Amino acid replacements in an antibody Fv designed against a blue copper domain protein

The target is a blue (type 1) copper domain-containing protein from Flavobacteriaceae.

Target sequence: MTLTTVLYTNAQTMKKDAMMAAADQVNIISLEQTAGEFTQKSVTVNAGTYIFEVANNGVDHNVGFVLVRKGDDLSKPENHIKTAYVTAPVGTDKSETSQPTTLTKGEYVYFCPLNPTSTDNLLIVK

Starting Fv, with its heavy and light chains each numbered sequentially: VH: QVQLVQSGAEVKKPGASVKVSCKAFGYTLLYSEIHWVRQAPGQGLEWVGWIDVFFGDTNYAQKFQGRVTMTRDTSISTAYMELSRLRSDDTAVYYCARFVYKKELDLIWGQGTMVTVSS VL: DIQMTQSPSSVSASVGDRVTIACRASESVSNSLNWYQQRPGKAPQLLIYAASKLQSGVPSRFSGSGSGTDFTLTINSLQPEDFATYYCQQLRSSTKTFGGGTKLEIK

Computed backbone of the complex, before any changes:
Amino acid sequence: MTLTTVLYTNAQTMKKDAMMAAADQVNIISLEQTAGEFTQKSVTVNAGTYIFEVANNGVDHNVGFVLVRKGDDLSKPENHIKTAYVTAPVGTDKSETSQPTTLTKGEYVYFCPLNPTSTDNLLIVK
Amino acid sequence: QVQLVQSGAEVKKPGASVKVSCKAFGYTLLYSEIHWVRQAPGQGLEWVGWIDVFFGDTNYAQKFQGRVTMTRDTSISTAYMELSRLRSDDTAVYYCARFVYKKELDLIWGQGTMVTVSS
Amino acid sequence: DIQMTQSPSSVSASVGDRVTIACRASESVSNSLNWYQQRPGKAPQLLIYAASKLQSGVPSRFSGSGSGTDFTLTINSLQPEDFATYYCQQLRSSTKTFGGGTKLEIK
Repeated sequence: MTLTTVLYTNAQTMKKDAMMAAADQVNIISLEQTAGEFTQKSVTVNAGTYIFEVANNGVDHNVGFVLVRKGDDLSKPENHIKTAYVTAPVGTDKSETSQPTTLTKGEYVYFCPLNPTSTDNLLIVK
Repeated sequence: QVQLVQSGAEVKKPGASVKVSCKAFGYTLLYSEIHWVRQAPGQGLEWVGWIDVFFGDTNYAQKFQGRVTMTRDTSISTAYMELSRLRSDDTAVYYCARFVYKKELDLIWGQGTMVTVSS
Repeated sequence: DIQMTQSPSSVSASVGDRVTIACRASESVSNSLNWYQQRPGKAPQLLIYAASKLQSGVPSRFSGSGSGTDFTLTINSLQPEDFATYYCQQLRSSTKTFGGGTKLEIK
């Protein structure tokens, strides 16, 4: 019997609620990873609420997704916008989605936590 | 410099459990896969399982399913492997290894932990 | 779990020899295969990843080849420090199984 289920179960519940809300009212930002990088280096959207969909295209290990406001220290987990985390590790040739994430005007950086050298990706919110 | 330091040798009786720790120094464990590999005396390497430290997700070799649990505590940069219902053929050196996927594979091993199971 | 079969289980050779070690997977692992060297009493060391890519700091006398189910580690011009046990490991599936090992001994 593991107690890690408590936090994981809460995250799963939030993920399910977010996906249902996304189906009703929100746009999707689709991103793809290949080895060592996101294929999209820059994305521009209007302010609003979005679901991130992250695809693993041929990477032989799990990948993830982290969103941080530009200028914040990427190495500090407290700066991560946690609703933008994908709901499960993204396995080879699979896709996963985030919870709904409200984006306000400004700039954000996105990266993969299992491939942190790819930190030059920019999300611009008008 | 990155280093993995494992907990000390253990002597256990059959039916007991053992929990081996693997602490990372020099860098955060957060962006790692931690694999556990064992080697019985005079025998080859046997993969036990791994943990994705960021998500906490695990995969175990079939023969250990139901007896092994892998966990981590990112606040102290430490991964754990717990093996229950020990039997004499679980006697082995248990290694942790940190896998980081970059343009090349960055792989670091712990020093190994001897676990002896005897009555 | 994917079964990995190494052959031979041991080989005797002299300094300067060329040695070939084989590894066979029970199903395709594409090129997701590592080779390791282990000296007695030490943790294994990575030699080759992705079937054929030489890890930094590993001498060029080591090479790996193959894909799918059949893989080979070759050591050209064997040196005294190469007498060790060698393992393959597949990383394609969710369980990352090792081969049984090949012990390379001095003749």

All structures and binding effects described here come from computation rather than measurement.

The first mutant combines three heavy-chain replacements: F to Y at position 54, Y to T at position 101 and K to N at position 102. The predicted change in binding is a decrease. In the starting design, heavy F54 rests against target V66, Y85 and P113, heavy Y101 lies against target H61, and heavy K102 only grazes target T117. The mutant cannot be placed reliably on the target, and the loss cannot be assigned to any one replacement. The starting Fv remains the working design.

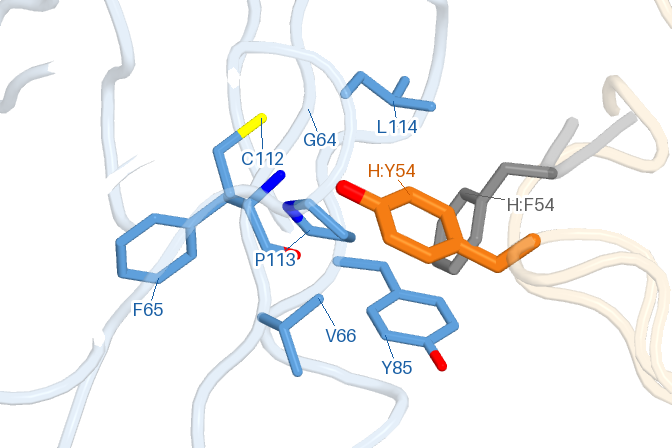
F to Y at heavy position 54, with the old side chain in gray, the new one in orange, and target residues including V66, Y85 and P113 in blue. Dashes in these pictures mark polar contacts in a single prediction; some don't hold up in repeat predictions, and the text doesn't count them.

If K to D at heavy position 102 is introduced alone, binding is expected to improve greatly. Where the lysine only brushes target T117, the aspartate sits against it and forms a hydrogen bond, and heavy F55 also gains contact with target V63. A short side chain that accepts hydrogen bonds probably suits this threonine-bearing loop better than a long, flexible, positive one. This mutant becomes the working design.

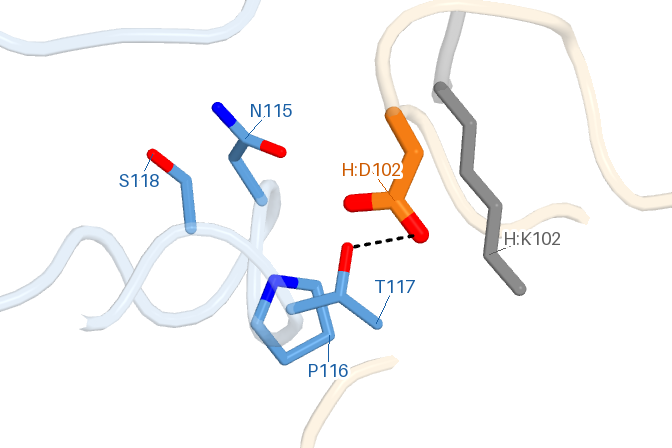
K to D at heavy position 102, beside target N115, P116, T117 and S118.

Y to F at heavy position 31, Y to H at heavy position 101 and R to K at light position 92 together give a worse predicted binder. Heavy Y31 hydrogen-bonds to target H80 and the backbone of target L74. Phenylalanine stays against target F111, P113 and P116 but lacks the hydroxyl for those bonds. Heavy H101 keeps the contact with target H61, while light K92 loses a marginal one with target D60. The missing hydrogen bonds are a plausible cause, though this mutant does not isolate them, and it is not kept.

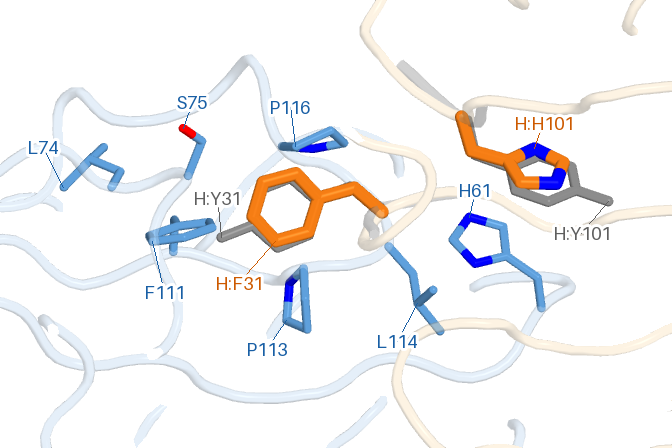
Y to F at heavy position 31 and Y to H at heavy position 101, with target H61, L74, F111, P113 and P116.

The heavy-chain mutant with Y to G at position 31, S to T at position 32 and E to L at position 33 is predicted to bind far worse than the working design. It has no dependable modelled complex. Heavy S32 and E33 only skim target L114 and H61, respectively, whereas glycine removes both the ring and the hydroxyl of heavy Y31, making that replacement the likeliest source of the loss.

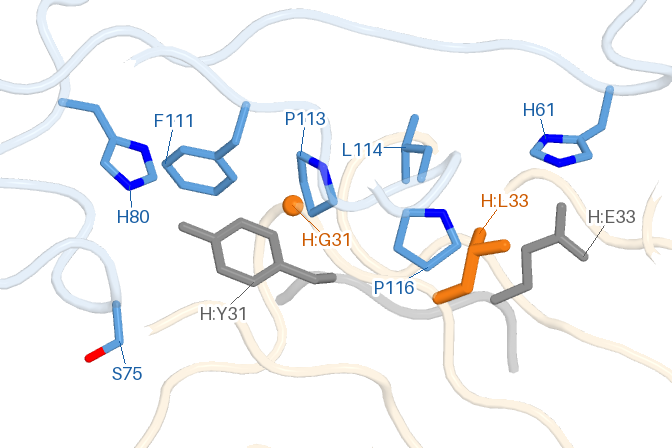
Y to G at heavy position 31 and E to L at heavy position 33, with target H61, H80, F111, P113 and L114.

For Y to I at heavy position 101, the computed change in binding is a large decrease. The tyrosine lies against target H61, and with isoleucine the position of the Fv becomes uncertain. A flat ring may fit against the target histidine in a way that a branched aliphatic side chain cannot.

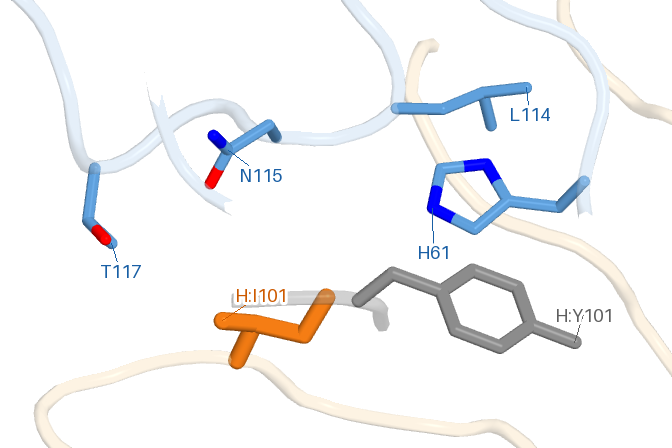
Y to I at heavy position 101, overlaid on the working design's pose, with target H61, L114, N115 and T117.

If V to I at heavy position 100, S to G at light position 30 and N to S at light position 31 are made together, predicted binding is essentially untouched. Isoleucine meets target P116 just as valine does, and neither light-chain position has a lasting target contact before or after. The extra carbon appears to be accommodated without adding an interaction, and the working design stays as it is.

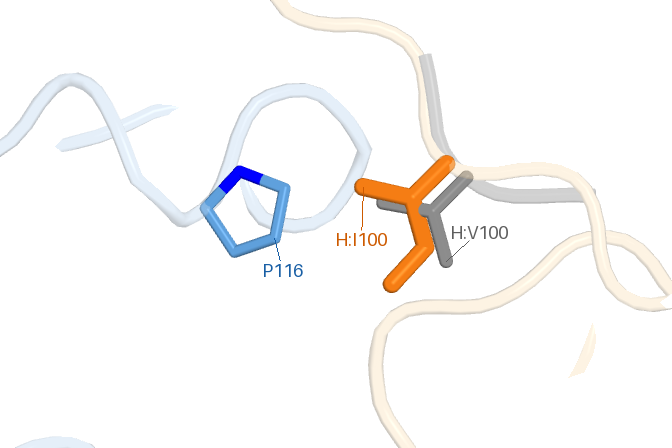
V to I at heavy position 100, beside target P116.

S to R at light position 32 yields a worse predicted binder. Serine hardly reaches target D60, whereas arginine lies against it and forms a salt bridge, and heavy F55 gains contact with target L114. These contacts do not explain the decline, so an added charge pair is not by itself a sign of a better design. The serine is retained.

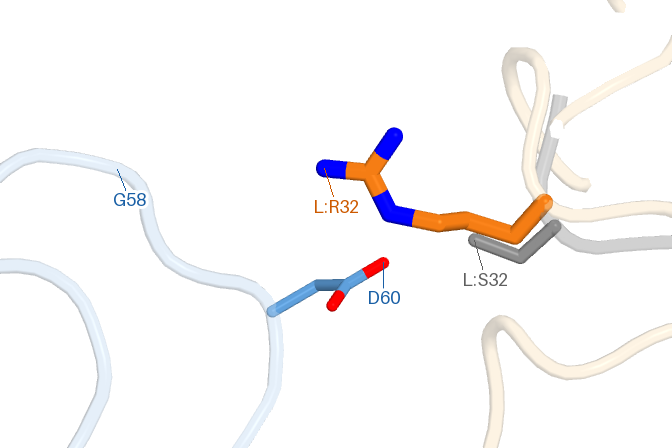
S to R at light position 32, beside target G58 and D60.

The mutant with F to K at heavy position 55 is expected to bind the target far worse. In the working design, the phenylalanine covers target V63, G64 and P89, and the lysine mutant finds no well-defined placement. This nonpolar loop surface probably needs a broad hydrophobic partner and offers little to compensate for burying a charge.

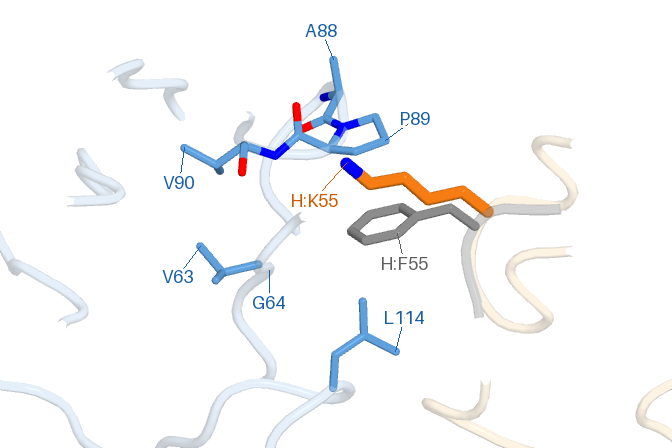
F to K at heavy position 55, overlaid on the working design's pose, with target V63, G64, P89 and L114.

For the heavy-chain combination of Y to H at position 101, E to P at position 104 and L to E at position 105, the predicted change in binding is a large increase. Histidine preserves the tyrosine's contact with target H61 and also reaches target L114. Elsewhere, heavy F55 gains contact with target L114, heavy D57 hydrogen-bonds to target N62, and heavy K103 settles against target T117.

Heavy positions 104 and 105 have no stable target contact before or after, so any contribution is probably indirect, perhaps through proline restricting the shape of CDR-H3. Heavy H101 also occurs in the unfavorable third mutant, and no single replacement can take the credit. All three are carried into the working design, joining heavy D102.

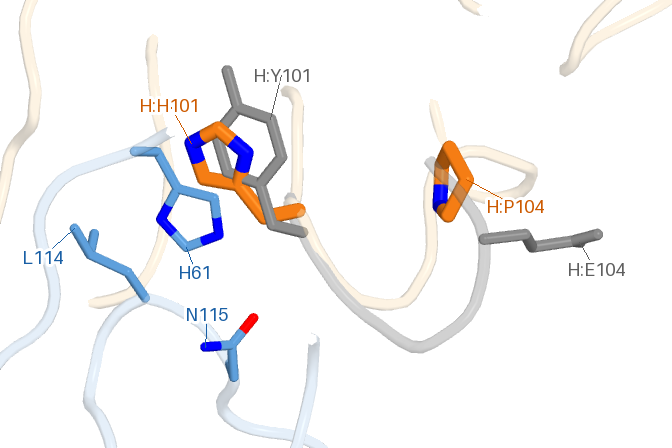
Y to H at heavy position 101 and E to P at heavy position 104, with target H61, L114 and N115.

If the heavy chain then receives Y to F at position 31, E to P at position 105 and D to L at position 106, modelled binding is severely compromised. Heavy F31 still touches target H80, F111, P113 and P116, but the hydrogen bonds to target L74 and H80 disappear. Heavy positions 105 and 106 remain without steady target contacts. Heavy F55 loses target V63 and L114, and heavy D57 loses its bond to target N62. New hydrogen bonds, between the backbones of heavy H101 and target L114 and from light S32 to target D60, evidently do not compensate. The lost hydroxyl is again a suspect, although the CDR-H3 replacements may share the blame.

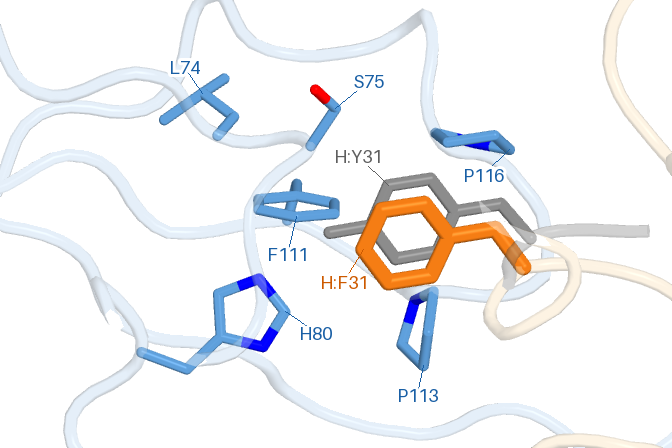
Y to F at heavy position 31, among target L74, S75, H80, F111, P113 and P116.

Y to L at heavy position 31, made alone, gives a far worse predicted binder. Leucine keeps nonpolar contact with target F111, P113 and P116 and touches target S75, but it loses target H80 and the hydrogen bond to the target L74 backbone. Hydrophobic contact alone seems insufficient at a site that also offers polar partners.

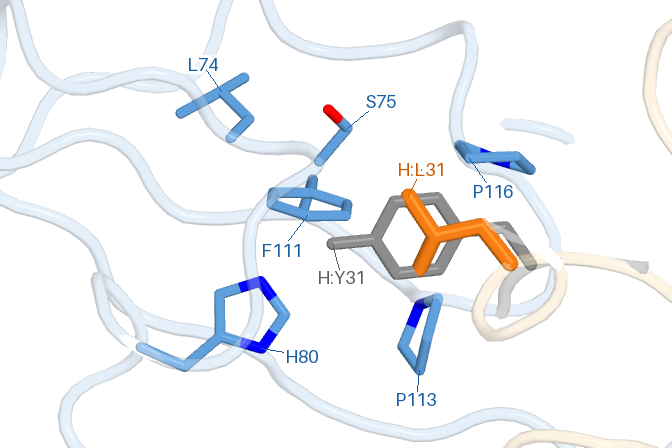
Y to L at heavy position 31, with target L74, H80, F111, P113 and P116.

The mutant with Y to V at heavy position 31 also binds far worse in the prediction. No trustworthy complex emerges, so its contacts are unknown. Valine is shorter than leucine and probably cannot fill the space beside target F111, P113 and P116, nor can its side chain form the tyrosine's hydrogen bonds. Heavy Y31 stays in the working design.

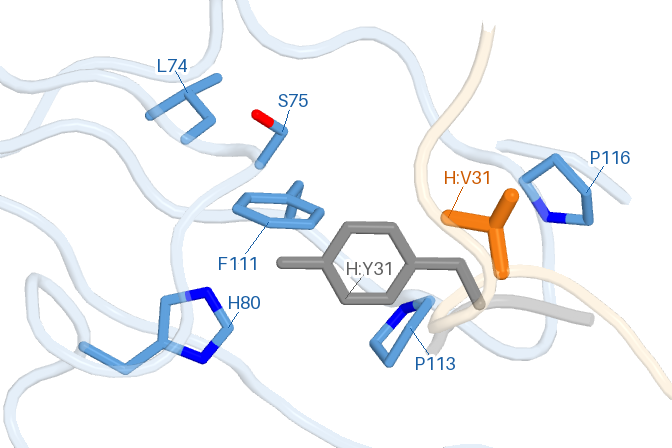
Y to V at heavy position 31, with target L74, H80, F111, P113 and P116.

For T to L at position 28, F to Y at position 55 and D to E at position 102, all in the heavy chain, the computed change in binding is a large decrease. In the working design, heavy T28 touches target S75, and heavy F55 covers target V63, G64, P89 and L114. Heavy D102 lies against target N115 and T117, hydrogen-bonding to both the backbone and the side chain of the latter. The mutant's placement is unresolved. Each replacement enlarges a contacting side chain, so crowding is possible, but their effects cannot be separated.

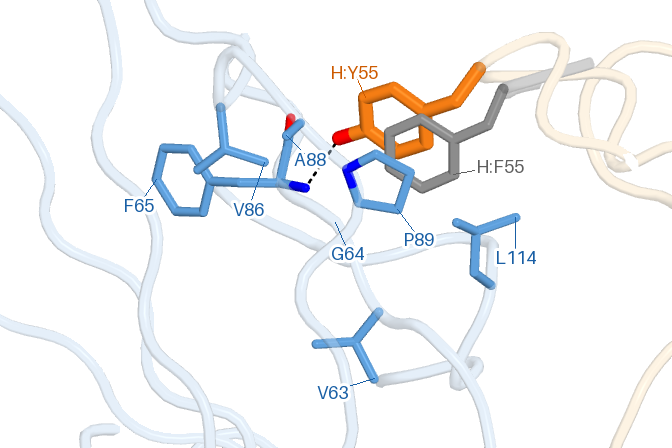
F to Y at heavy position 55, with target V63, G64, A88, P89 and L114.

If F to I at heavy position 54 is introduced, binding is expected to be much weaker. The phenylalanine spans target V66, Y85 and P113, while the isoleucine mutant has no reliable binding geometry. Both side chains are hydrophobic, which suggests that the size and flat shape of the ring matter here.

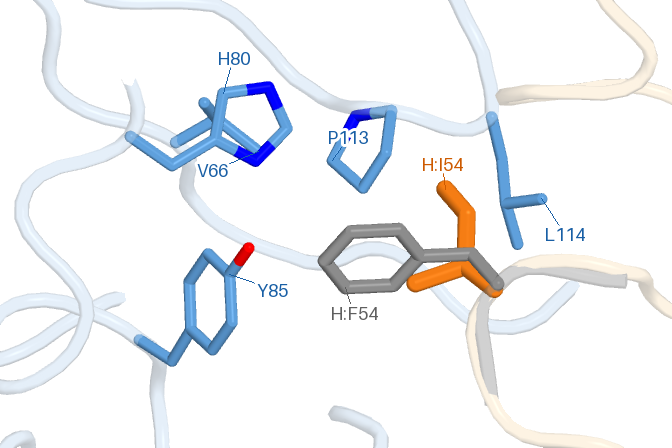
F to I at heavy position 54, overlaid on the working design's pose, with target V66, Y85 and P113.

F to M at heavy position 54 likewise makes a far worse predicted binder. This mutant cannot be positioned with confidence either. Methionine is flexible and unbranched, yet apparently cannot stand in for the ring against target V66, Y85 and P113, so the phenylalanine is retained.

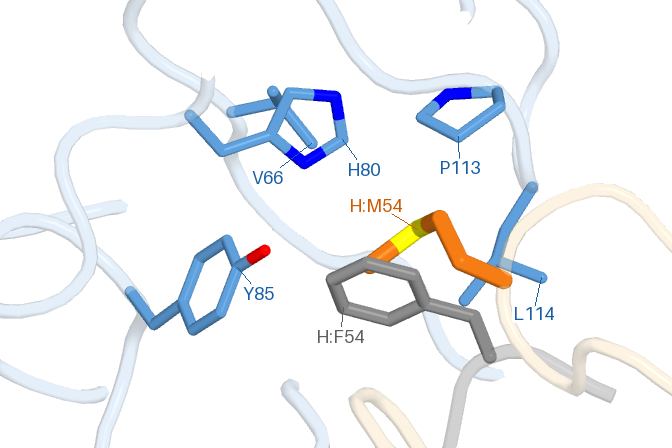
F to M at heavy position 54, with target V66, H80, Y85, P113 and L114.

The best design overall carries four heavy-chain replacements: Y to H at position 101, K to D at position 102, E to P at position 104 and L to E at position 105. Its light chain is unchanged. It is predicted to bind far better than the starting Fv, and its interface is modelled with confidence.

Final design: VH: QVQLVQSGAEVKKPGASVKVSCKAFGYTLLYSEIHWVRQAPGQGLEWVGWIDVFFGDTNYAQKFQGRVTMTRDTSISTAYMELSRLRSDDTAVYYCARFVHDKPEDLIWGQGTMVTVSS VL: DIQMTQSPSSVSASVGDRVTIACRASESVSNSLNWYQQRPGKAPQLLIYAASKLQSGVPSRFSGSGSGTDFTLTINSLQPEDFATYYCQQLRSSTKTFGGGTKLEIK

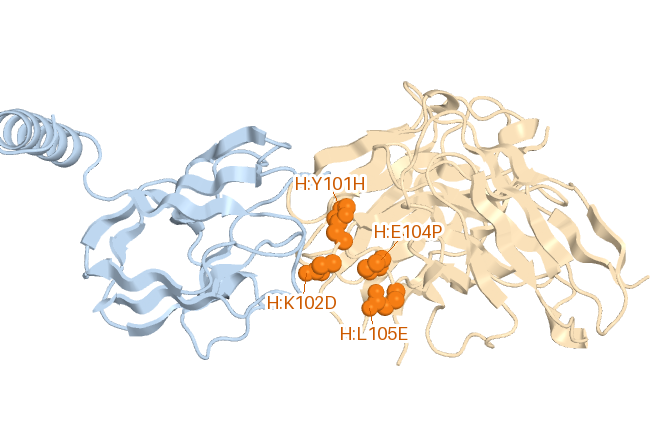
The whole final complex, with the target in pale blue, the binder in pale orange and the side chains that differ from the start as orange spheres.

Against this target, the predictions favor an interface carried by the heavy chain and built on aromatic side chains. Heavy position 31 calls for tyrosine, whose ring meets target F111, P113 and P116 and whose hydroxyl can bond to target L74 and H80. Phenylalanine is favored at heavy position 54, against target V66, Y85 and P113, and at heavy position 55, against target V63, G64, P89 and L114. In CDR-H3, the clearest single gain is aspartate at heavy position 102, which hydrogen-bonds to target T117. Heavy position 101 appears to need a ring beside target H61, with the best result coming from histidine together with heavy P104 and E105, while heavy position 100 accepts valine or isoleucine. The predictions argue against aliphatic substitutes for the rings at heavy positions 31, 54 and 101, against lysine at heavy positions 55 and 102, and against arginine at light position 32, despite the salt bridge it forms.